Q: What surface of the target does the binder cover?

A: The target is a Holliday junction resolvase from an unclassified Caudoviricetes virus, possibly just one domain of it. The site is mostly helical, lies toward the C-terminus, and mixes charged side chains with hydrophobic ones.

Q: Here is the target: MSTPVILTFDLATTSGWCCGDGASSPDLGHVTMPSTPTKKGYQELGAFMDFWDAWVTKHLDRLQPTVVGFEAPLVPQPKYNPVTRKVTQSTSMQTMRKLYALPSILEMHCHRRGIECSEVNLKSVKARLAGKGNADKADMVAMARRCGMRPKTHDEADAFGIWLYALRYYAPQHQQAWDKKLYSGLV

And here is the starting minibinder: NKKEEAEKQRDELSKINFKAREIVKKISKKSGGEGSKILKNFLISFSRYLDPIFDYLEKIIKQ

A model of the two together, with the target as the first chain:
């Protein structure tokens, strides 16, 4: 049975991605969604979605993953402040639509291609791989470097963490070799 | 509720794992080559024993 090709994303307005089969070092990268300051309303969202759709198409064609894992971006919810007795909303509806579109379009493409696609909890990834569930950006970069990776951004390090987490489920035959890398620098 | 309880338990398990890593790191600084190898193998084994517990908790969190 062929080894799965695992592609993972830390989805945000700058998304990290990581892709590999676990037999060798995976590829790392990131993508930043375009700014469209001259576009308004539905034209801005349309351009955002169009860019993401084209990007996903190109990279699924190039990388040929058999499995996709992702962490959806956090979409802030309205908050009630019991001291001030005010409800606050930190994120516009337009921004929320953009953030929801990232996992939605990715899952649609995976469905069309018959690629298994699942959501991963980054806090769980951090708990298992970085030694604490509240690991910060430096912790995740340090973890990735201990495994021999050279992430260019914090987003790439997070995507690598998700990839390494997914490896346990989709390519467990490679888990021991990666565990040795993960823990060798700690002792 | 079950999801919130599982999240707390996962965070507690992560703290235990992190503390074990810190203890091993301190011991390893004072150990020679063979001692360091033993401690590395212990850490790998300890983390693998925790995997089924993390997997169980994470299933509950995803519900």
């Amino acid at each position: 049975m062929s080894t799965p090709v695992i592609l993972t994303f830390d989805l945000a307005t700058t998304s990290g991605w990581c892709c590999g089969d676990g037999a060798s070092s995976p590829d790392l990268g990131h993508v930043t969604m375009p700014s469209t300051p001259t576009k308004k309303g539905y034209q801005e969202l349309g351009a955002f979605m169009d860019f993401w759709d084209a990007w996903v198409t190109k990279h699924l064609d190039r990388l040929q993953p058999t499995v996709v894992g992702f962490e959806a971006p956090l979409v802030p919810q309205p908050k009630y402040n019991p001291v001030t007795r005010k409800v606050t909303q930190s994120t516009s509806m337009q921004t929320m639509r953009k953030l929801y579109a990232l996992p939605s379009i990715l899952e649609m493409h995976c469905h069309r291609r018959g690629i298994e696609c699942s959501e991963v909890n980054l806090k769980s990834v951090k708990a298992r791989l970085a030694g604490k569930g509240n690991a910060d950006k430096a912790d995740m970069v340090a973890m990735a470097r201990r495994c021999g990776m050279r992430p260019k951004t914090h987003d790439e390090a997070d995507a690598f963490g998700i990839w390494l987490y997914a490896l346990r489920y989709y390519a467990p035959q490679h888990q021991q070799a990666w565990d040795k890398k993960l823990y060798s620098g700690l002792v | 509720n079950k999801k919130e309880e599982a999240e707390k338990q996962r965070d507690e398990l992560s703290k235990i794992n992190f503390k074990a890593r810190e203890i091993v790191k301190k011991i390893s600084k004072k150990s020679g080559g063979e001692g360091s190898k033993i401690l590395k193998n212990f850490l790998i084994s300890f983390s693998r024993y925790l995997d089924p517990i993390f997997d169980y908790l994470e299933k509950i969190i995803k519900q």

How should I read the results?

A: Every structure is computed, and every effect on binding is a judgment from a model's rating of the interface, not a measurement. Residues numbered above 100 are the target's, and the rest are the binder's. Each variant is built on and compared with the reference, the best design so far. That is initially the starting design, which has no reliably predicted placement on the target.

Q: What does Ser28Tyr/Glu58Pro do?

A: It is predicted to be damaging. Neither it nor the starting design docks convincingly, so contacts cannot explain the difference. Proline at 58 may disturb the binder's second helix, though the tyrosine in the first helix could also matter.

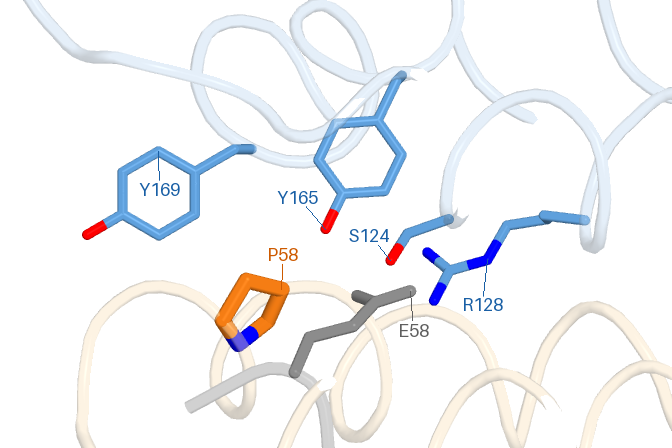
Glu58Pro near target Ser124, Arg128, Tyr165 and Tyr169, with the old side chain gray, the new one orange and target residues blue. Only one of the repeated predictions is pictured each time, with dashes for its possible hydrogen bonds; some don't hold up in repeat predictions, and the text doesn't count them.

Q: And Ser14Gly/Ser47Lys?

A: This pair is predicted to be highly advantageous and becomes the reference. The binder now has a defined pose. Lys47, in the second helix, forms a salt bridge with Asp179 and lies against Leu182 and Tyr183, a natural fit for a long hydrocarbon stem with a charged tip. Gly14, in the first helix, grazes Ala127, Gly131 and Lys132, where its small size may allow a close approach. The credit cannot be divided between them.

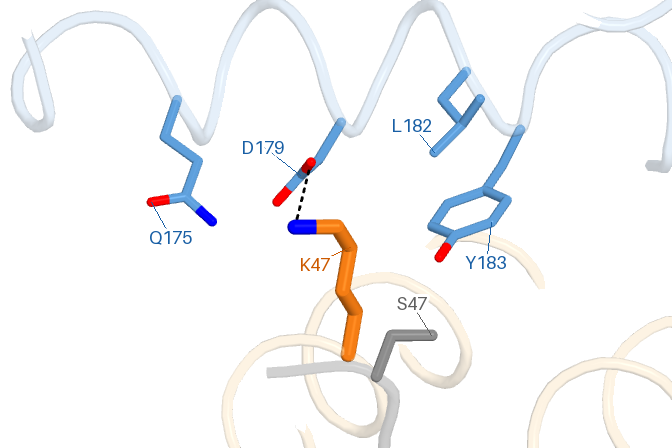
Ser47Lys with target Gln175, Asp179, Leu182 and Tyr183.

Q: How does Gly14Ser/Arg21Thr/Glu58Gln fare?

A: It is predicted to be severely damaging, and the pose becomes uncertain. In the reference, Arg21 hydrogen-bonds to the backbone of Leu129 and Ala130, which the shorter threonine probably cannot reach. Glu58 forms a salt bridge with Arg128 and a hydrogen bond with Tyr165, and glutamine lacks the charge for that bridge. Restoring Ser14 may also contribute.

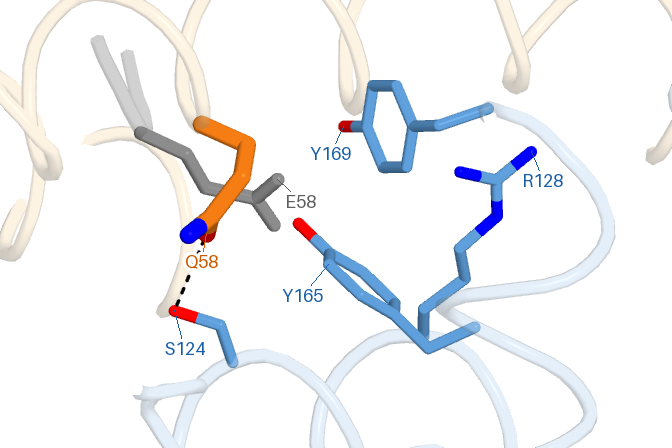
Glu58Gln with target Ser124, Arg128, Tyr165 and Tyr169.

Q: What about Ser36Asn/Glu58Arg?

A: Severe damage is predicted, with no dependable placement. Ser36 had rested against Val187, the target's last residue. Arginine at 58 would face Arg128 with a like charge, turning attraction into repulsion. That is the likelier cause, although it is not isolated.

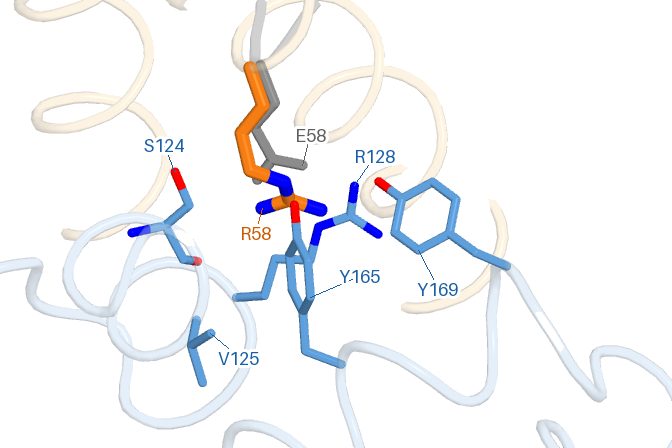
Glu58Arg, laid onto the earlier design's pose, near target Ser124, Arg128 and Tyr165.

Q: What happens with Phe54Leu/Glu58Gln?

A: The variant is predicted to be very damaging and no longer docks reliably. Phe54 covers Ala127 and Arg128 in the reference, and leucine offers a smaller, nonaromatic surface. With the charge at 58 also gone, both edits plausibly loosen the hold on Arg128.

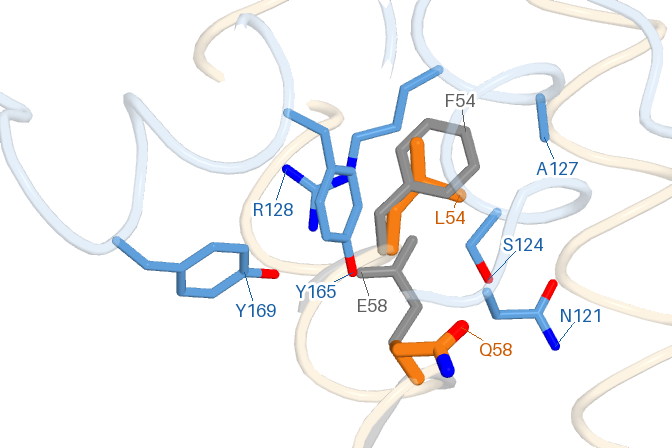
Phe54Leu/Glu58Gln, laid onto the earlier design's pose, near target Ser124, Ala127, Arg128 and Tyr165.

Q: And Arg21Met/Glu58Asp?

A: These edits are predicted to be strongly advantageous, and both enter the reference. Asp58 keeps the Arg128 salt bridge and the Tyr165 hydrogen bond, and now hydrogen-bonds to Ser124, where glutamate only made contact. Met21 gives up arginine's backbone hydrogen bonds and lightly brushes Leu129, Ala130, Arg146 and Leu186. Elsewhere, Asn17 gains contact with Gly131, while Asp51 loses a salt bridge to Arg128. A shorter acid may fit better at 58, and a neutral side chain may suit the largely hydrophobic patch beside Arg146.

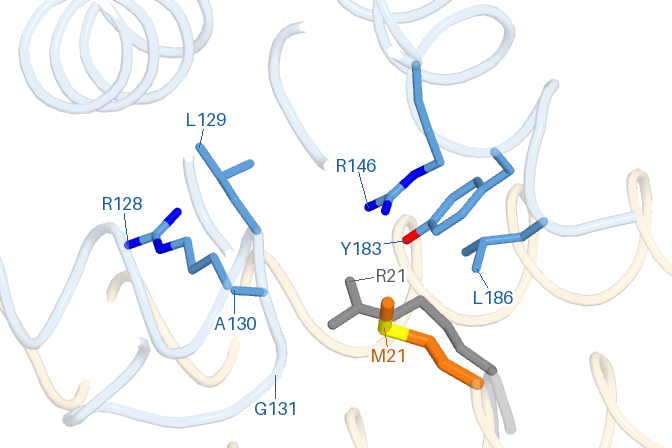
Arg21Met with target Leu129, Ala130, Arg146, Tyr183 and Leu186.

Q: How about Gly14Ser/Lys40Leu/Lys47Ser?

A: The combination is predicted to be severely damaging. Ser47 hydrogen-bonds to Tyr183 but loses lysine's salt bridge with Asp179 and its contact with Leu182. Ser14 bonds to the backbone of Ala127 and Gly131, while Asn17 loses its backbone bonds to Ala127 and Arg128. Leu40 touches Tyr183 and Ser184 as well as Val187. The new contacts apparently do not repay the losses.

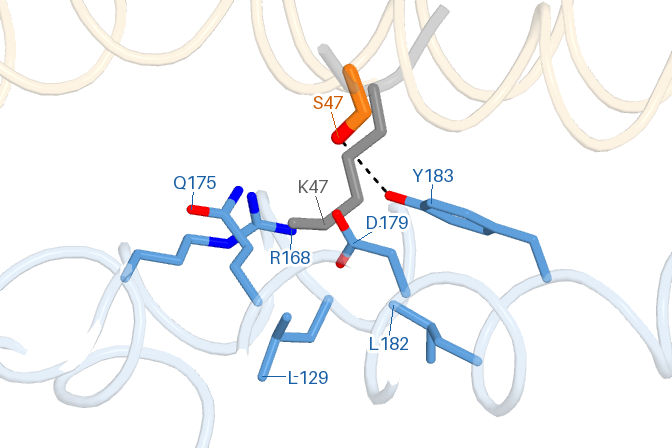
Lys47Ser with target Asp179, Leu182 and Tyr183.

Q: What does Leu43Met/Asp51Glu give?

A: The prediction is that it is very damaging, and the edited residues' contacts do not show why. Met43 still meets Tyr183 and adds Leu186. Like aspartate, Glu51 pairs with Arg168, hydrogen-bonds to Gln175 and sits near the like-charged Asp179. Asn17 again loses its backbone bonds, so the longer side chains may shift the binder.

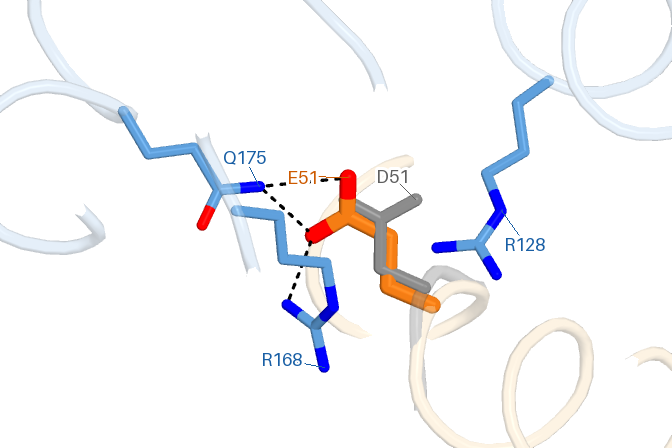
Asp51Glu with target Arg128, Arg168 and Gln175.

Q: And Asn17Leu/Lys40Leu/Ile44Val?

A: This set is predicted to be advantageous and is carried forward. Leu17 trades asparagine's backbone bonds for light contact with Ala127, Arg128 and Tyr183. Leu40 lies against Lys180 and Tyr183, whereas lysine touched Val187. The smaller Val44 keeps Lys180 and exchanges Tyr183 for Asp179. Elsewhere, Arg10 meets Ser124, Arg48 hydrogen-bonds to Gln176, and Asp51 regains Arg128. The helices may settle better, but since Leu40 also appeared in a losing variant, it is no guarantee of improvement.

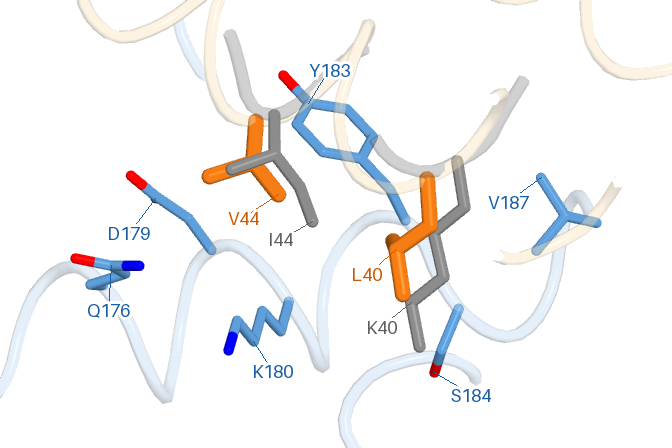
Lys40Leu/Ile44Val with target Asp179, Lys180, Tyr183 and Val187.

Q: How does Arg10Lys/Leu43Phe compare?

A: It is predicted to be damaging. Lys10 keeps the hydrogen bond to Ser124 and the contact with Ala127, but misses Lys123. Phe43 adds Leu186 to Tyr183, while Leu40 leaves Lys180 and Lys47 loses its salt bridge with Asp179. The bulkier ring may nudge the second helix out of place.

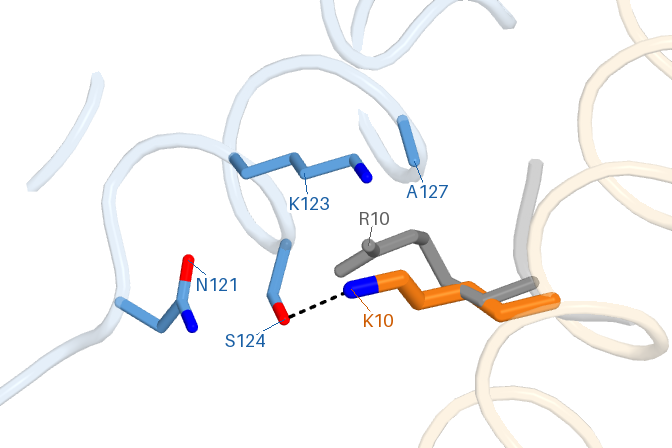
Arg10Lys with target Lys123, Ser124 and Ala127.

Q: What about Met21Trp/Lys47Ile/Arg48Thr?

A: Heavy damage is predicted, and the placement becomes unreliable. Met21 sits against Tyr183 and Leu186 in the reference, where tryptophan may be too large. Isoleucine cannot replace the Lys47 salt bridge to Asp179, and threonine is probably too short for the Arg48 bond to Gln176.

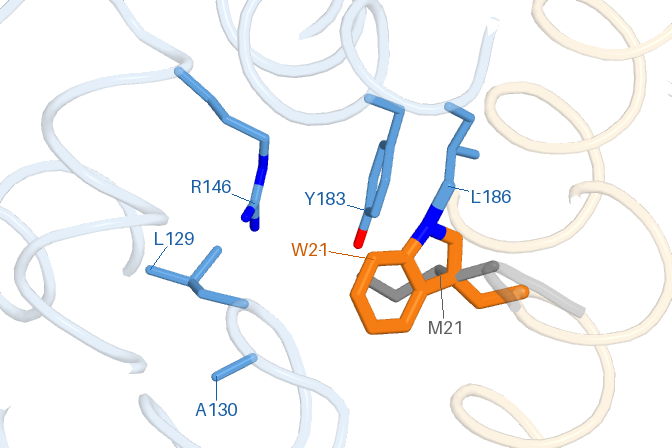
Met21Trp with target Leu129, Ala130, Arg146, Tyr183 and Leu186.

Q: And Asp11Ser/Arg48Asn/Ile61Ser?

A: These are predicted to be damaging. Asn48 loses the hydrogen bond to Gln176 and only skims Gln175 and Asp179. Neither serine holds a steady contact, whereas Asp11 had grazed Gly133, and Ile61 had grazed Asn121 and Ser124. Arg10 also leaves Lys123, and Phe18 leaves Lys132. Small losses around the rim may add up.

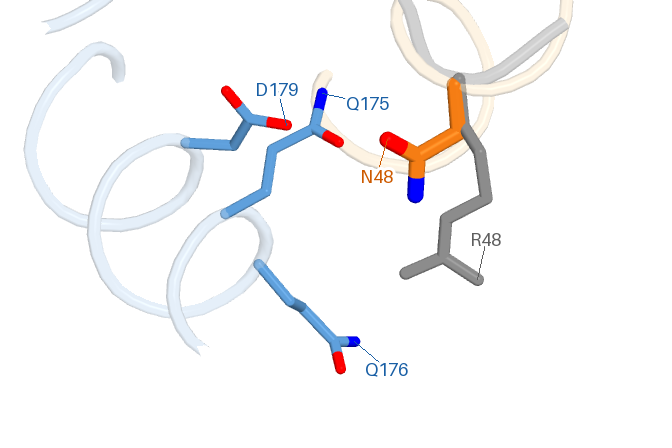
Arg48Asn with target Gln175, Gln176 and Asp179.

Q: What follows from Lys15Glu/Leu43Ile/Asp51Thr?

A: The variant is predicted to be severely damaging. Thr51 still touches Arg168 but loses the salt bridges to it and Arg128, along with the Gln175 hydrogen bond. Glu15 grazes Gly131 and Ile43 meets Tyr183, as their predecessors did, while Arg48 lets go of Gln176. The missing charge at 51 is the most plausible cause.

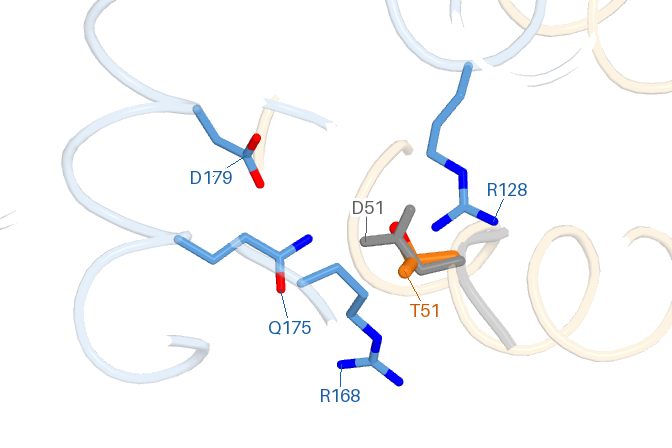
Asp51Thr with target Arg128, Arg168, Gln175 and Asp179.

Q: How does Leu40Glu/Leu43Tyr/Phe54Tyr do?

A: It is predicted to be highly damaging, leaving no trustworthy pose. Both leucines had lain against Tyr183, and Phe54 against Ala127 and Arg128. Each edit brings a charge or hydroxyl into a nonpolar contact, where burial may be costly, and Tyr43 adds bulk as well.

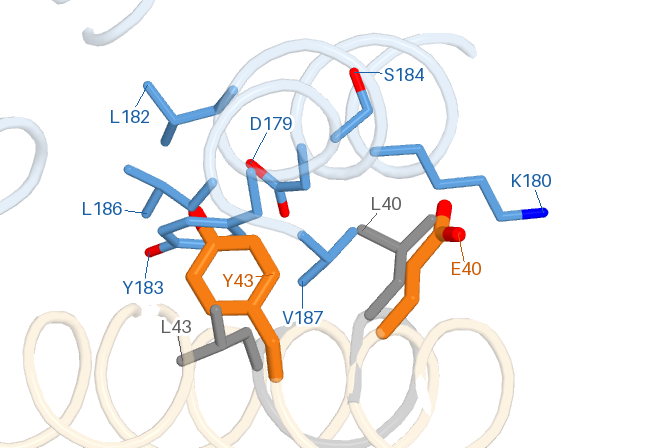
Leu40Glu/Leu43Tyr, laid onto the earlier design's pose, near target Lys180, Tyr183, Leu186 and Val187.

Q: And Phe18Trp/Ser28Pro/Arg48Gln?

A: This is predicted to be tolerated, about level with the reference, and is not carried forward. Trp18 keeps Gly131 but loses Lys132. Pro28 gives up serine's hydrogen bond to the Val187 backbone, but Ser36 gains one. Gln48 retains the bond to Gln176 and adds another to Asp179. Gains and losses seem to cancel.

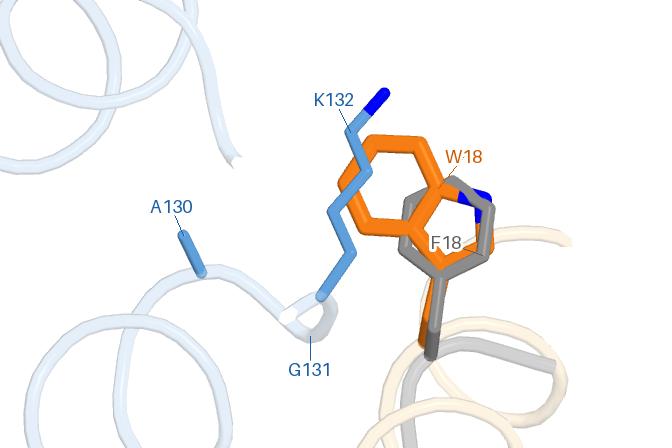
Phe18Trp with target Ala130, Gly131 and Lys132.

Q: Which design is best overall?

A: The one carrying Ser14Gly/Asn17Leu/Arg21Met/Lys40Leu/Ile44Val/Ser47Lys/Glu58Asp. It has a confidently modelled interface and is predicted to be far better than the start.

Its sequence is: NKKEEAEKQRDELGKILFKAMEIVKKISKKSGGEGSKILLNFLVSFKRYLDPIFDYLDKIIKQ

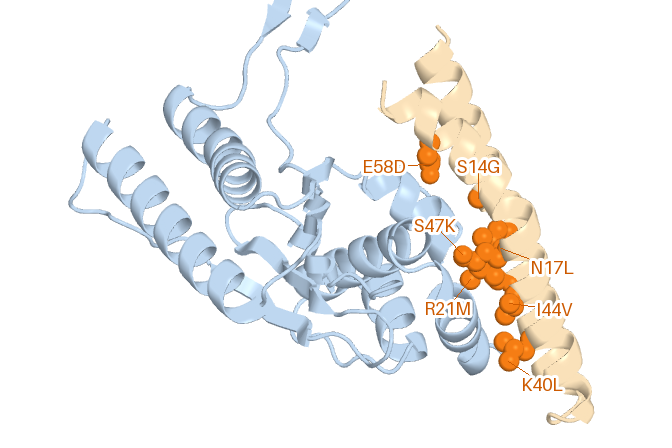
The whole final complex, with the target pale blue, the binder pale orange and side chains that differ from the start as orange spheres.

Q: What does this target want from a binder?

A: The predictions favor a row of acids on the second helix: Asp51 and Asp55 pair with Arg128 and Arg168, while Asp58 engages Arg128, Ser124 and Tyr165. Nearby, they favor Phe54 over Ala127 and Arg128, Lys47 opposite Asp179, and a hydrogen-bond donor at 48 long enough to reach Gln176.

Around Tyr183 and Lys180, they favor moderately sized hydrophobic side chains: Met21, Leu40, Leu43 and Val44. On the first helix, Gly14 leaves room near the Gly131 loop, Phe18 rests against that loop, and Arg10 reaches Ser124.

They disfavor removing the charge at 47, 51 or 58, reversing it at 58, lengthening the acid at 51, and placing bulky rings at 21 or 43. Because every variant combines edits, each of these preferences remains an inference.